The target is the UPF0225 protein FHX52_1342 from Actinomycetes.

Target sequence: MTLGGGSRVVPEGELCPCDSTLPYAACCGPLVAGERLASTAEQLMRSRYTAYAVGEALHGWRTWHPATRPERVTPDPATTWTGLTVLRVEGGGEDDETGVVEFVARWREPSAGRGARTGELHEVSRFGRRAGRWLYVDGDVG

Starting nanobody, numbered sequentially along the chain: QVQLQESGGGLVQAGGSLRLSCAASGSILSYPETGWYRQAPGKQREFVAISLGMVLLYAGSVKGRFTISRDNAKNTVYLQMNSLEPEDTAVYYCNVKRFDDEYWGQGTQVTVSA

Structure prediction before any mutation:
């Protein structure tokens, strides 16, 4: 059942889009729904990736550090995200105040030529803890 | 090296629409961060809309009236501007960026008359 608003409903039992190999409901789902807070920067990063991949911009905006948050954030509709690989984690643990997560997200989009075009986004994302919550601060993309 | 050329600017009445284009000399797939900035006379350059990895970002000043898009096959970034207001008058620049590699276009003038 689709409720509108641009988000896709993730079927019960489906594996999490973040490629953790866990079901969505046992991985990013509760975080995307706002039912649980991330314990680490990596967990937050995975949940933000998943939220954008399923079209749930509210989670992305809600978990963006207020000092760096833009007025409006929307998932890029031209791109279908097809996988995630975390390359490096620095800090961002349960007792840390900052963290860095480096990852590659894979994407697909239609092209004018034959078949879908594919590629990768390489990002170094920075996170900070504010009032006990992990928040995305900013990142460099490549 | 990437060279960027904006087009589509001009004079338009308040309430009108324009679409800006930014043609790149090389593949924009190499630059996941692409965007539009503007600079009005006597003011600092401000971001307008950015495609940043997985998301599209918009400045509060555009109030939902503008849409960024890109056509990777044509190496072109677009800015659709609707419901234009006199305060949108500025030179609009496109920009592409990855890590330490950044390029700017020369700009295109948009003038919105009352």
């Amino acid at each position: 059942m689709t409720l509108g608003g641009g988000s896709r409903v993730v079927p019960e039992g489906e594996l999490c889009p973040c490629d953790s190999t866990l079901p969505y409901a046992a991985c990013c789902g509760p975080l995307v729904a706002g039912e649980r807070l991330a314990s680490t920067a990596e967990q937050l990063m995975r949940s933000r990736y998943t939220a954008y991949a399923v079209g749930e911009a509210l989670h992305g905006w809600r978990t963006w550090h207020p000092a760096t948050r833009p007025e409006r954030v929307t998932p890029d509709p031209a791109t279908t995200w097809t996988g995630l690989t975390v390359l490096r984690v620095e800090g961002g643990g349960e007792d840390d105040e900052t963290g860095v997560v480096e990852f590659v997200a894979r994407w697909r989009e239609p092209s004018a030529g034959r078949g879908a075009r594919t590629g990768e986004l390489h990002e170094v994302s920075r996170f900070g803890r504010r009032a006990g919550r992990w928040l995305y601060v900013d990142g460099d993309v490549g | 090296q990437v060279q960027l050329q904006e087009s589509g600017g001009g004079l338009v009445q308040a309430g009108g629409s324009l679409r800006l284009s930014c043609a790149a000399s090389g593949s924009i797939l190499s630059y996941p961060e692409t965007g539009w900035y503007r600079q009005a006379p006597g003011k600092q350059r401000e971001f307008v809309a950015i495609s940043l990895g997985m998301v599209l970002l918009y400045a509060g000043s555009v109030k939902g009236r503008f849409t960024i898009s890109r056509d990777n096959a044509k190496n072109t970034v677009y800015l659709q501007m609707n419901s234009l207001e006199p305060e949108d008058t500025a030179v609009y620049y496109c920009n592409v960026k990855r890590f330490d590699d950044e390029y700017w276009g020369q700009g295109t003038q948009v003038t919105v008359s009352a």

Every structure and outcome here is a computed prediction, with no experimental measurement behind it.

## Step 1: positions 55 and 99

Replacing V with Q at position 55 and F with W at position 99 of the binder is predicted to strongly disfavor binding. In CDR2, V55 rests against target Y52 and V73, while F99 in CDR3 meets target H122 and the C-terminal D140, V141 and G142. The variant cannot be placed reliably, so its contacts are unknown. A polar amide may suit the hydrophobic site of V55 poorly, but either replacement could be responsible.

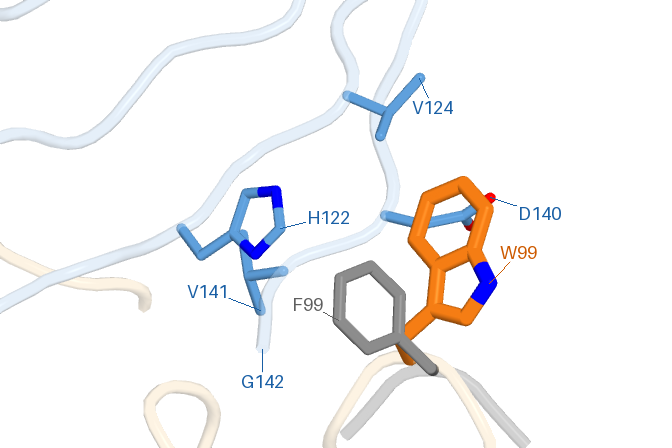
F to W at position 99, laid onto the earlier pose, with the old side chain gray, the new one orange and target H122, V124 and D140 to G142 blue. Dashes in these pictures mark polar contacts in a single prediction; the text goes by what most predictions agree on, which may be fewer bonds.

## Step 2: positions 29 and 31

Once L to S at position 29 and Y to F at position 31 are made, the modelled interaction is badly undermined. L29 in CDR1 lies against target W107 and R117, whereas Y31 has no consistent partner. No dependable pose emerges, but serine is plausibly too small and polar to cover the target's indole ring.

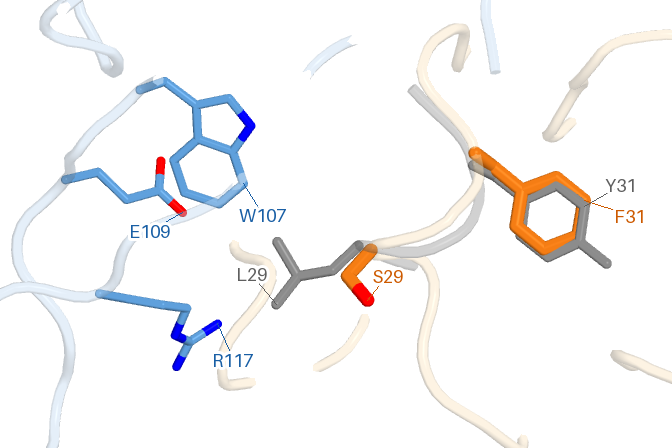
L to S at position 29 and Y to F at position 31, laid onto the earlier pose beside target W107, E109 and R117.

## Step 3: positions 29 and 57

The binder carrying L to G at position 29 and L to Y at position 57 falls far below the running best in predicted binding. Its placement is uncertain. Glycine removes the side chain facing target W107, and tyrosine may crowd the site where L57 meets target W64, P70 and V73.

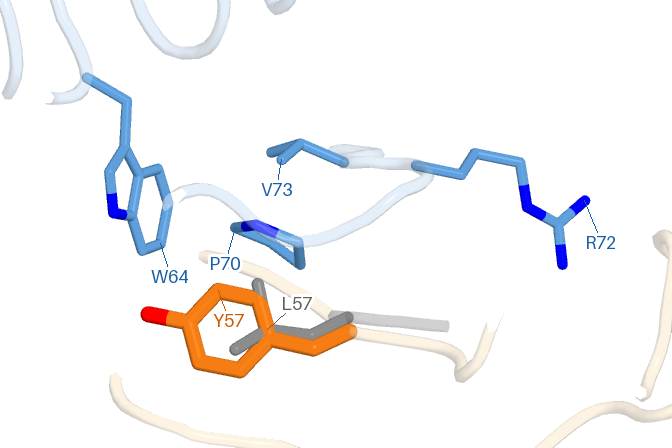
L to Y at position 57, with target W64, P70, R72 and V73.

## Step 4: positions 29 and 99

With L to I at position 29 and F to W at position 99, affinity is expected to increase, and both replacements are carried forward. I29 stays on target W107, though it loses target R117 in this model. W99 keeps the contacts of phenylalanine, including the backbone hydrogen bond to target V141, and also reaches target V124.

The larger ring may fill this site better, although its effect is not isolated. Since W99 is acceptable here, Q55 becomes the likelier problem in step 1.

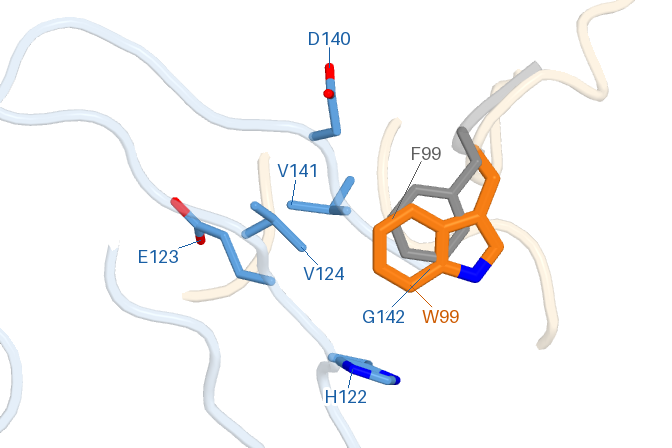
F to W at position 99, with target H122 to V124 and D140 to G142.

## Step 5: positions 52 and 53

Introducing L to Y at position 52 and G to E at position 53 in CDR2 heavily disfavors predicted binding. In the running best, binder L52 touches target V141, and G53 just grazes target W81 and L121. The variant finds no convincing pose. Added bulk, with a charge beside those hydrophobic residues, may be hard to accommodate.

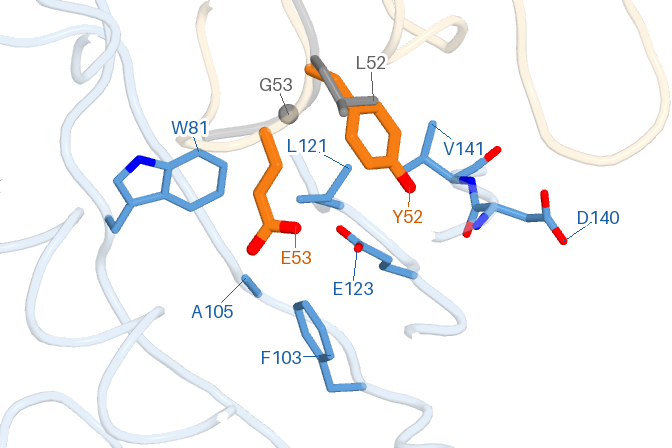
L to Y at position 52 and G to E at position 53, laid onto the earlier pose near target W81, L121, E123 and V141.

## Step 6: positions 53 and 56

After G to Y at position 53 and L to Q at position 56, the computed interaction is greatly weakened. L56 makes a backbone hydrogen bond with target T74 and leans on target D76. Glutamine could in principle keep that bond, so I suspect the large ring at position 53, but there is no reliable pose to check this against.

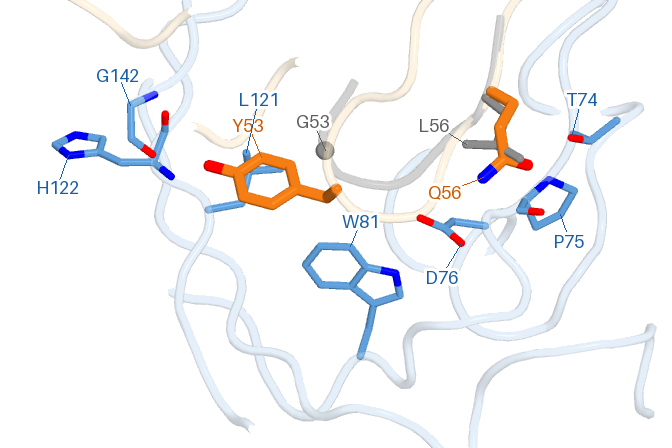
G to Y at position 53 and L to Q at position 56, laid onto the earlier pose near target T74, D76, W81 and L121.

## Step 7: positions 54 and 58

Carrying M to Y at position 54 and Y to W at position 58, the binder is predicted to underperform the running best by a wide margin. M54 sits among target Y49, Y52 and W81. Tyrosine keeps target W81 but trades the other two for target T79 and L121. W58 keeps its predecessor's contacts and adds a hydrogen bond to target T74.

Elsewhere, binder I29, L52 and N72 lose target W107, V141 and E109, respectively. The rigid ring at position 54 may fit the aromatic pocket poorly and displace the binder.

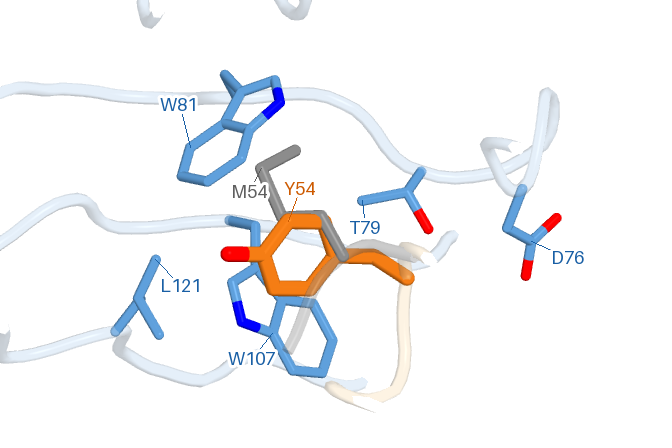
M to Y at position 54, with the old binder laid onto the new pose near target D76, T79, W81 and L121.

## Step 8: positions 98 and 99

With R to K at position 98 and W to F at position 99, predicted affinity drops sharply. R98 rests on target G142, which lysine only skims. F99 keeps the backbone bond to target V141 but no longer reaches target V124. This supports a role for the larger ring, though the loss of arginine may matter too.

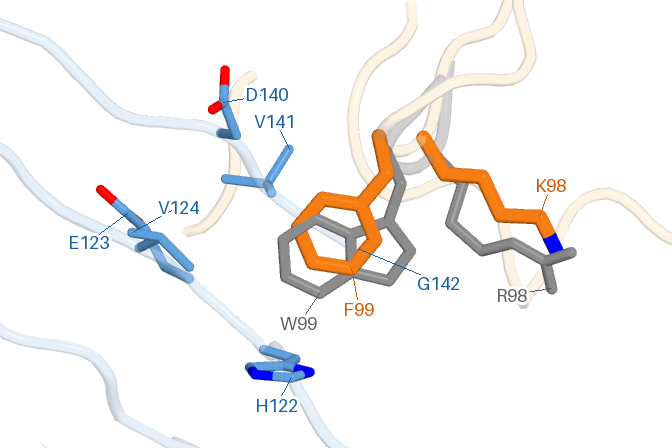
R to K at position 98 and W to F at position 99, with target H122, V124, V141 and G142.

## Step 9: positions 57 and 58

Making L to R at position 57 and Y to W at position 58 strongly disfavors modelled binding. L57 occupies the nonpolar patch of target W64, P70 and V73, and Y58 pairs with the backbone of target E71 and R72. The new contacts cannot be assigned with confidence. A long, charged arginine seems ill suited to that patch, but W58 has now appeared in two poor variants and may share the blame.

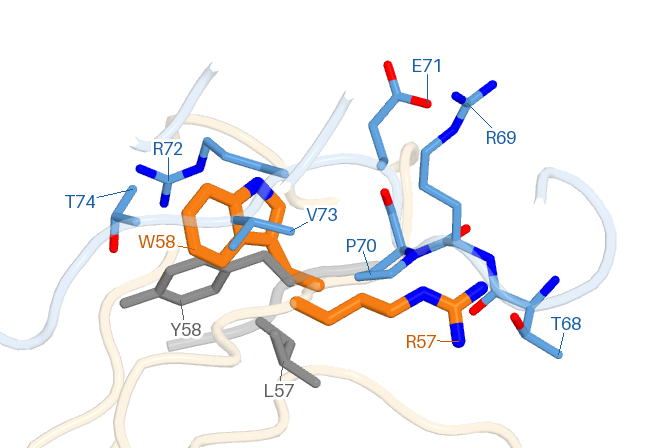
L to R at position 57 and Y to W at position 58, laid onto the earlier pose along target T68 to T74.

## Step 10: positions 30 and 57

Once S to D at position 30 and L to A at position 57 are made, the predicted interaction is strengthened, and both stay. Neither residue at position 30 has a steady target contact. A57 retains only target P70, but binder L52 and V55 now reach target W64, and binder E33 meets target V141. In exchange, L52 leaves target V141 and M54 loses its backbone bond to target D76.

A small residue at position 57 may let its neighbours settle against the target, which would also fit the results with tyrosine and arginine.

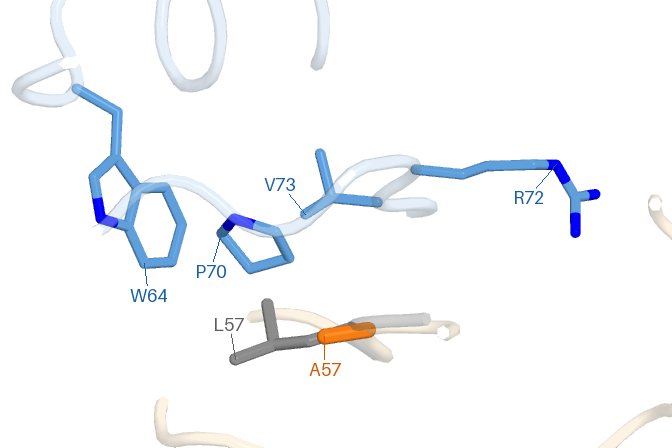
L to A at position 57, with target W64, P70, R72 and V73.

## Step 11: positions 34 and 54

The binder with T to K at position 34 and M to L at position 54 outperforms the running best in computed binding and takes its place. Position 34 makes no steady contact before or after. L54 keeps target Y49, Y52 and W81, and exchanges a contact with target F103 for one with L121. Binder R70, in the framework, gains a salt bridge to target D76 and a hydrogen bond to target T79. Leucine plausibly suits the aromatic pocket because it is hydrophobic and compact, though a contribution from K34 cannot be excluded.

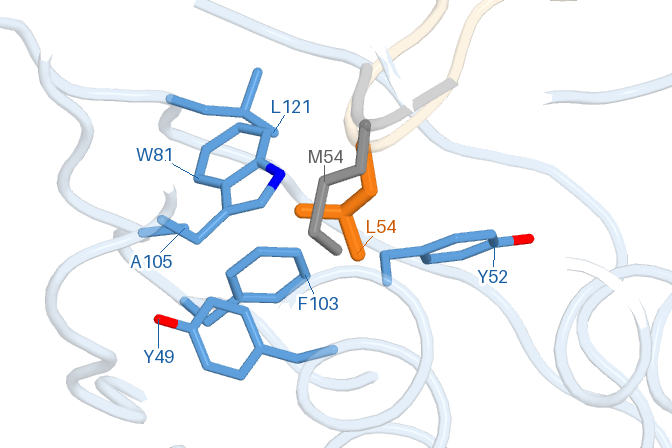
M to L at position 54, with target Y49, Y52, W81, F103 and L121.

## Step 12: positions 53 and 59

Given G to S at position 53 and A to S at position 59, affinity is expected to rise, and both replacements are kept. Where glycine only brushes the surface, S53 makes a hydrogen bond to target E123. Position 59 remains marginally in touch with target E71. The new bond is the likelier source of the gain, with serine apparently small enough for a site that glutamate and tyrosine may overfill.

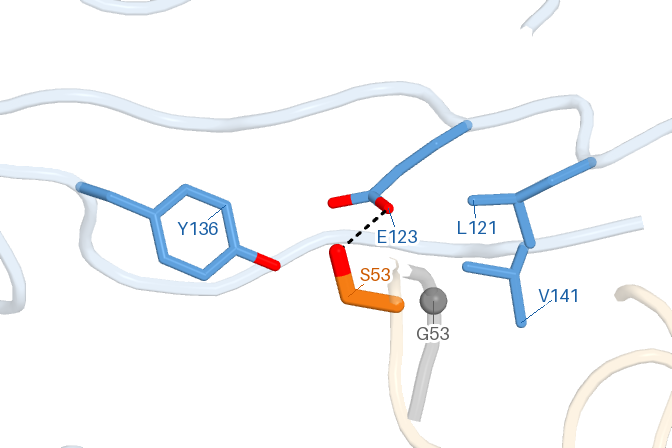
G to S at position 53, with target L121, E123, Y136 and V141.

## Step 13: positions 53 and 58

Together, S to R at position 53 and Y to L at position 58 are predicted to disfavor binding severely. R53 gives up target E123 for a salt bridge with target E109, a hydrogen bond to T79 and packing against W81, W107 and L121. Binder R70 also pairs with target E109.

However, L54 loses target Y49, and L58 keeps its backbone bond but not the ring's packing on target R72 and T74. The new contacts apparently cannot repay those losses.

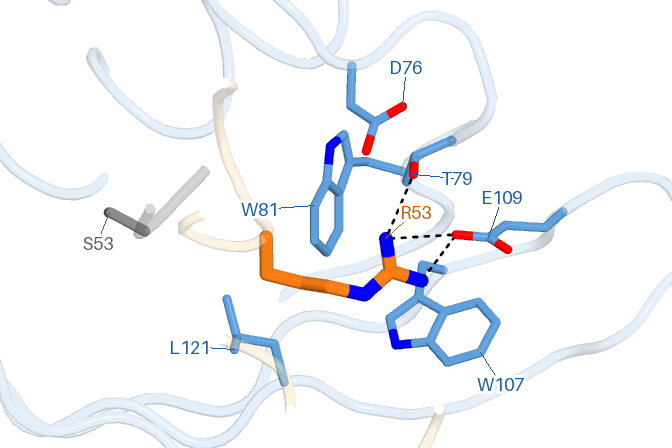
S to R at position 53, with the old binder laid onto the new pose near target T79, W81, W107, E109 and L121.

## Step 14: positions 53 and 99

After S to G at position 53 and W to R at position 99, the modelled interaction is weakened. Glycine forfeits the bond to target E123. R99 keeps the backbone bond to target V141 and adds a hydrogen bond to the backbone of target D140, but the indole's broad packing is gone. Both losses probably contribute.

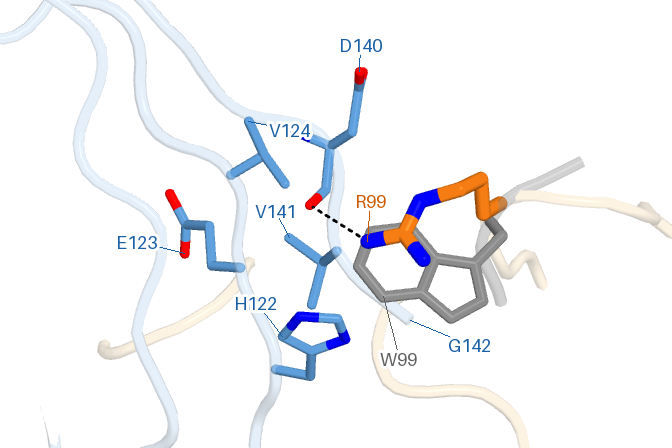
W to R at position 99, with target H122, V124, D140 and V141.

## Step 15: positions 32 and 98

Bearing P to E at position 32 and R to Q at position 98, the binder is predicted to underperform the running best. P32 fits against target L121, V141 and G142, whereas glutamate hardly reaches V141. Q98 still contacts target G142. Binder I29 and E33 lose their packing, although the backbone of binder G60 gains a bond to target E71. Proline may both cover nonpolar surface and hold CDR1 in shape.

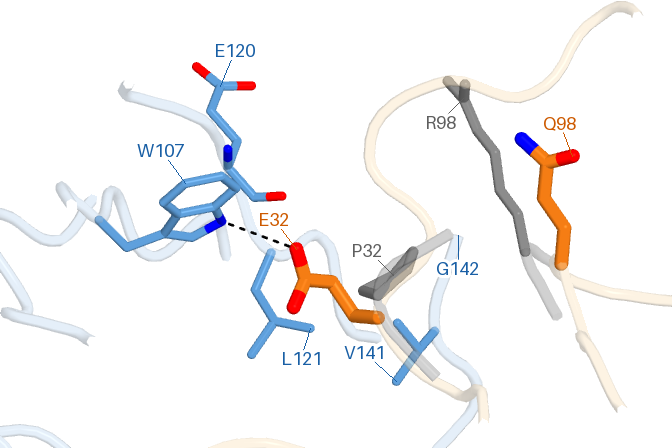
P to E at position 32 and R to Q at position 98, with target W107, L121, V141 and G142.

## Step 16: positions 54 and 56

With L to P at position 54 and L to F at position 56, computed affinity falls steeply. F56 reproduces the contacts of leucine. P54 keeps target Y52 and W81 and gains a backbone bond to target D76, but loses target Y49 and L121. The bonds from binder S53 to target E123 and from binder R70 to target T79 also disappear. Proline may underfill the pocket and distort the loop.

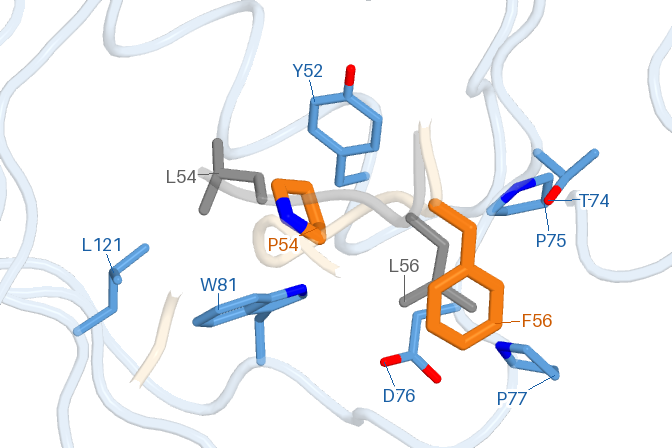
L to P at position 54 and L to F at position 56, with target Y52, T74, D76, W81 and L121.

## What the target wants

The best design overall comes from step 12 and is predicted to bind far better than the start, with a confidently modelled interface. Its new residues are I29, D30, K34, S53, L54, A57, S59 and W99.

Final sequence: QVQLQESGGGLVQAGGSLRLSCAASGSIIDYPEKGWYRQAPGKQREFVAISLSLVLAYSGSVKGRFTISRDNAKNTVYLQMNSLEPEDTAVYYCNVKRWDDEYWGQGTQVTVSA

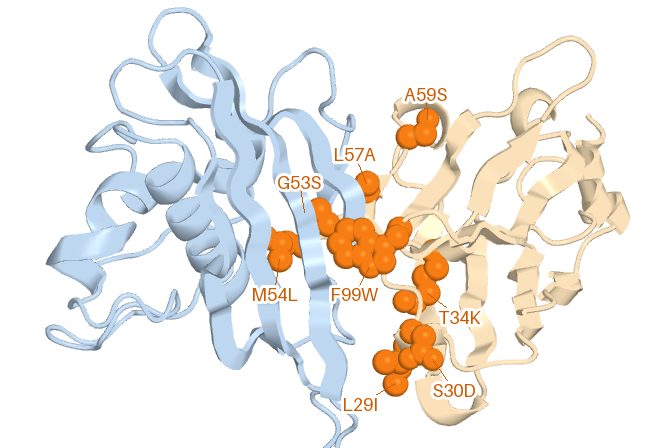
The whole final complex, with the target pale blue, the binder pale orange and side chains that differ from the start as orange spheres.

The predictions favor a CDR2 that pairs its backbone with target T74 and R72 through binder positions 56 and 58. Around that anchor they favor serine at 53 for target E123, leucine at 54 for the pocket of target Y49, Y52 and W81, nonpolar residues at 52 and 55, a small residue at 57 and tyrosine at 58.

In CDR3, they favor tryptophan at 99, spanning target H122, V124 and the C-terminus, with arginine at 98. In CDR1, they favor a branched hydrophobe at 29 against target W107 and proline at 32. The binder's framework residues R70 and N72 add polar contacts.

The predictions argue against bulky or charged residues at 53 and 57, tyrosine or proline at 54, and stripping hydrophobic surface from 29, 32, 55 or 99. Because the replacements come in pairs, each of these preferences remains an inference.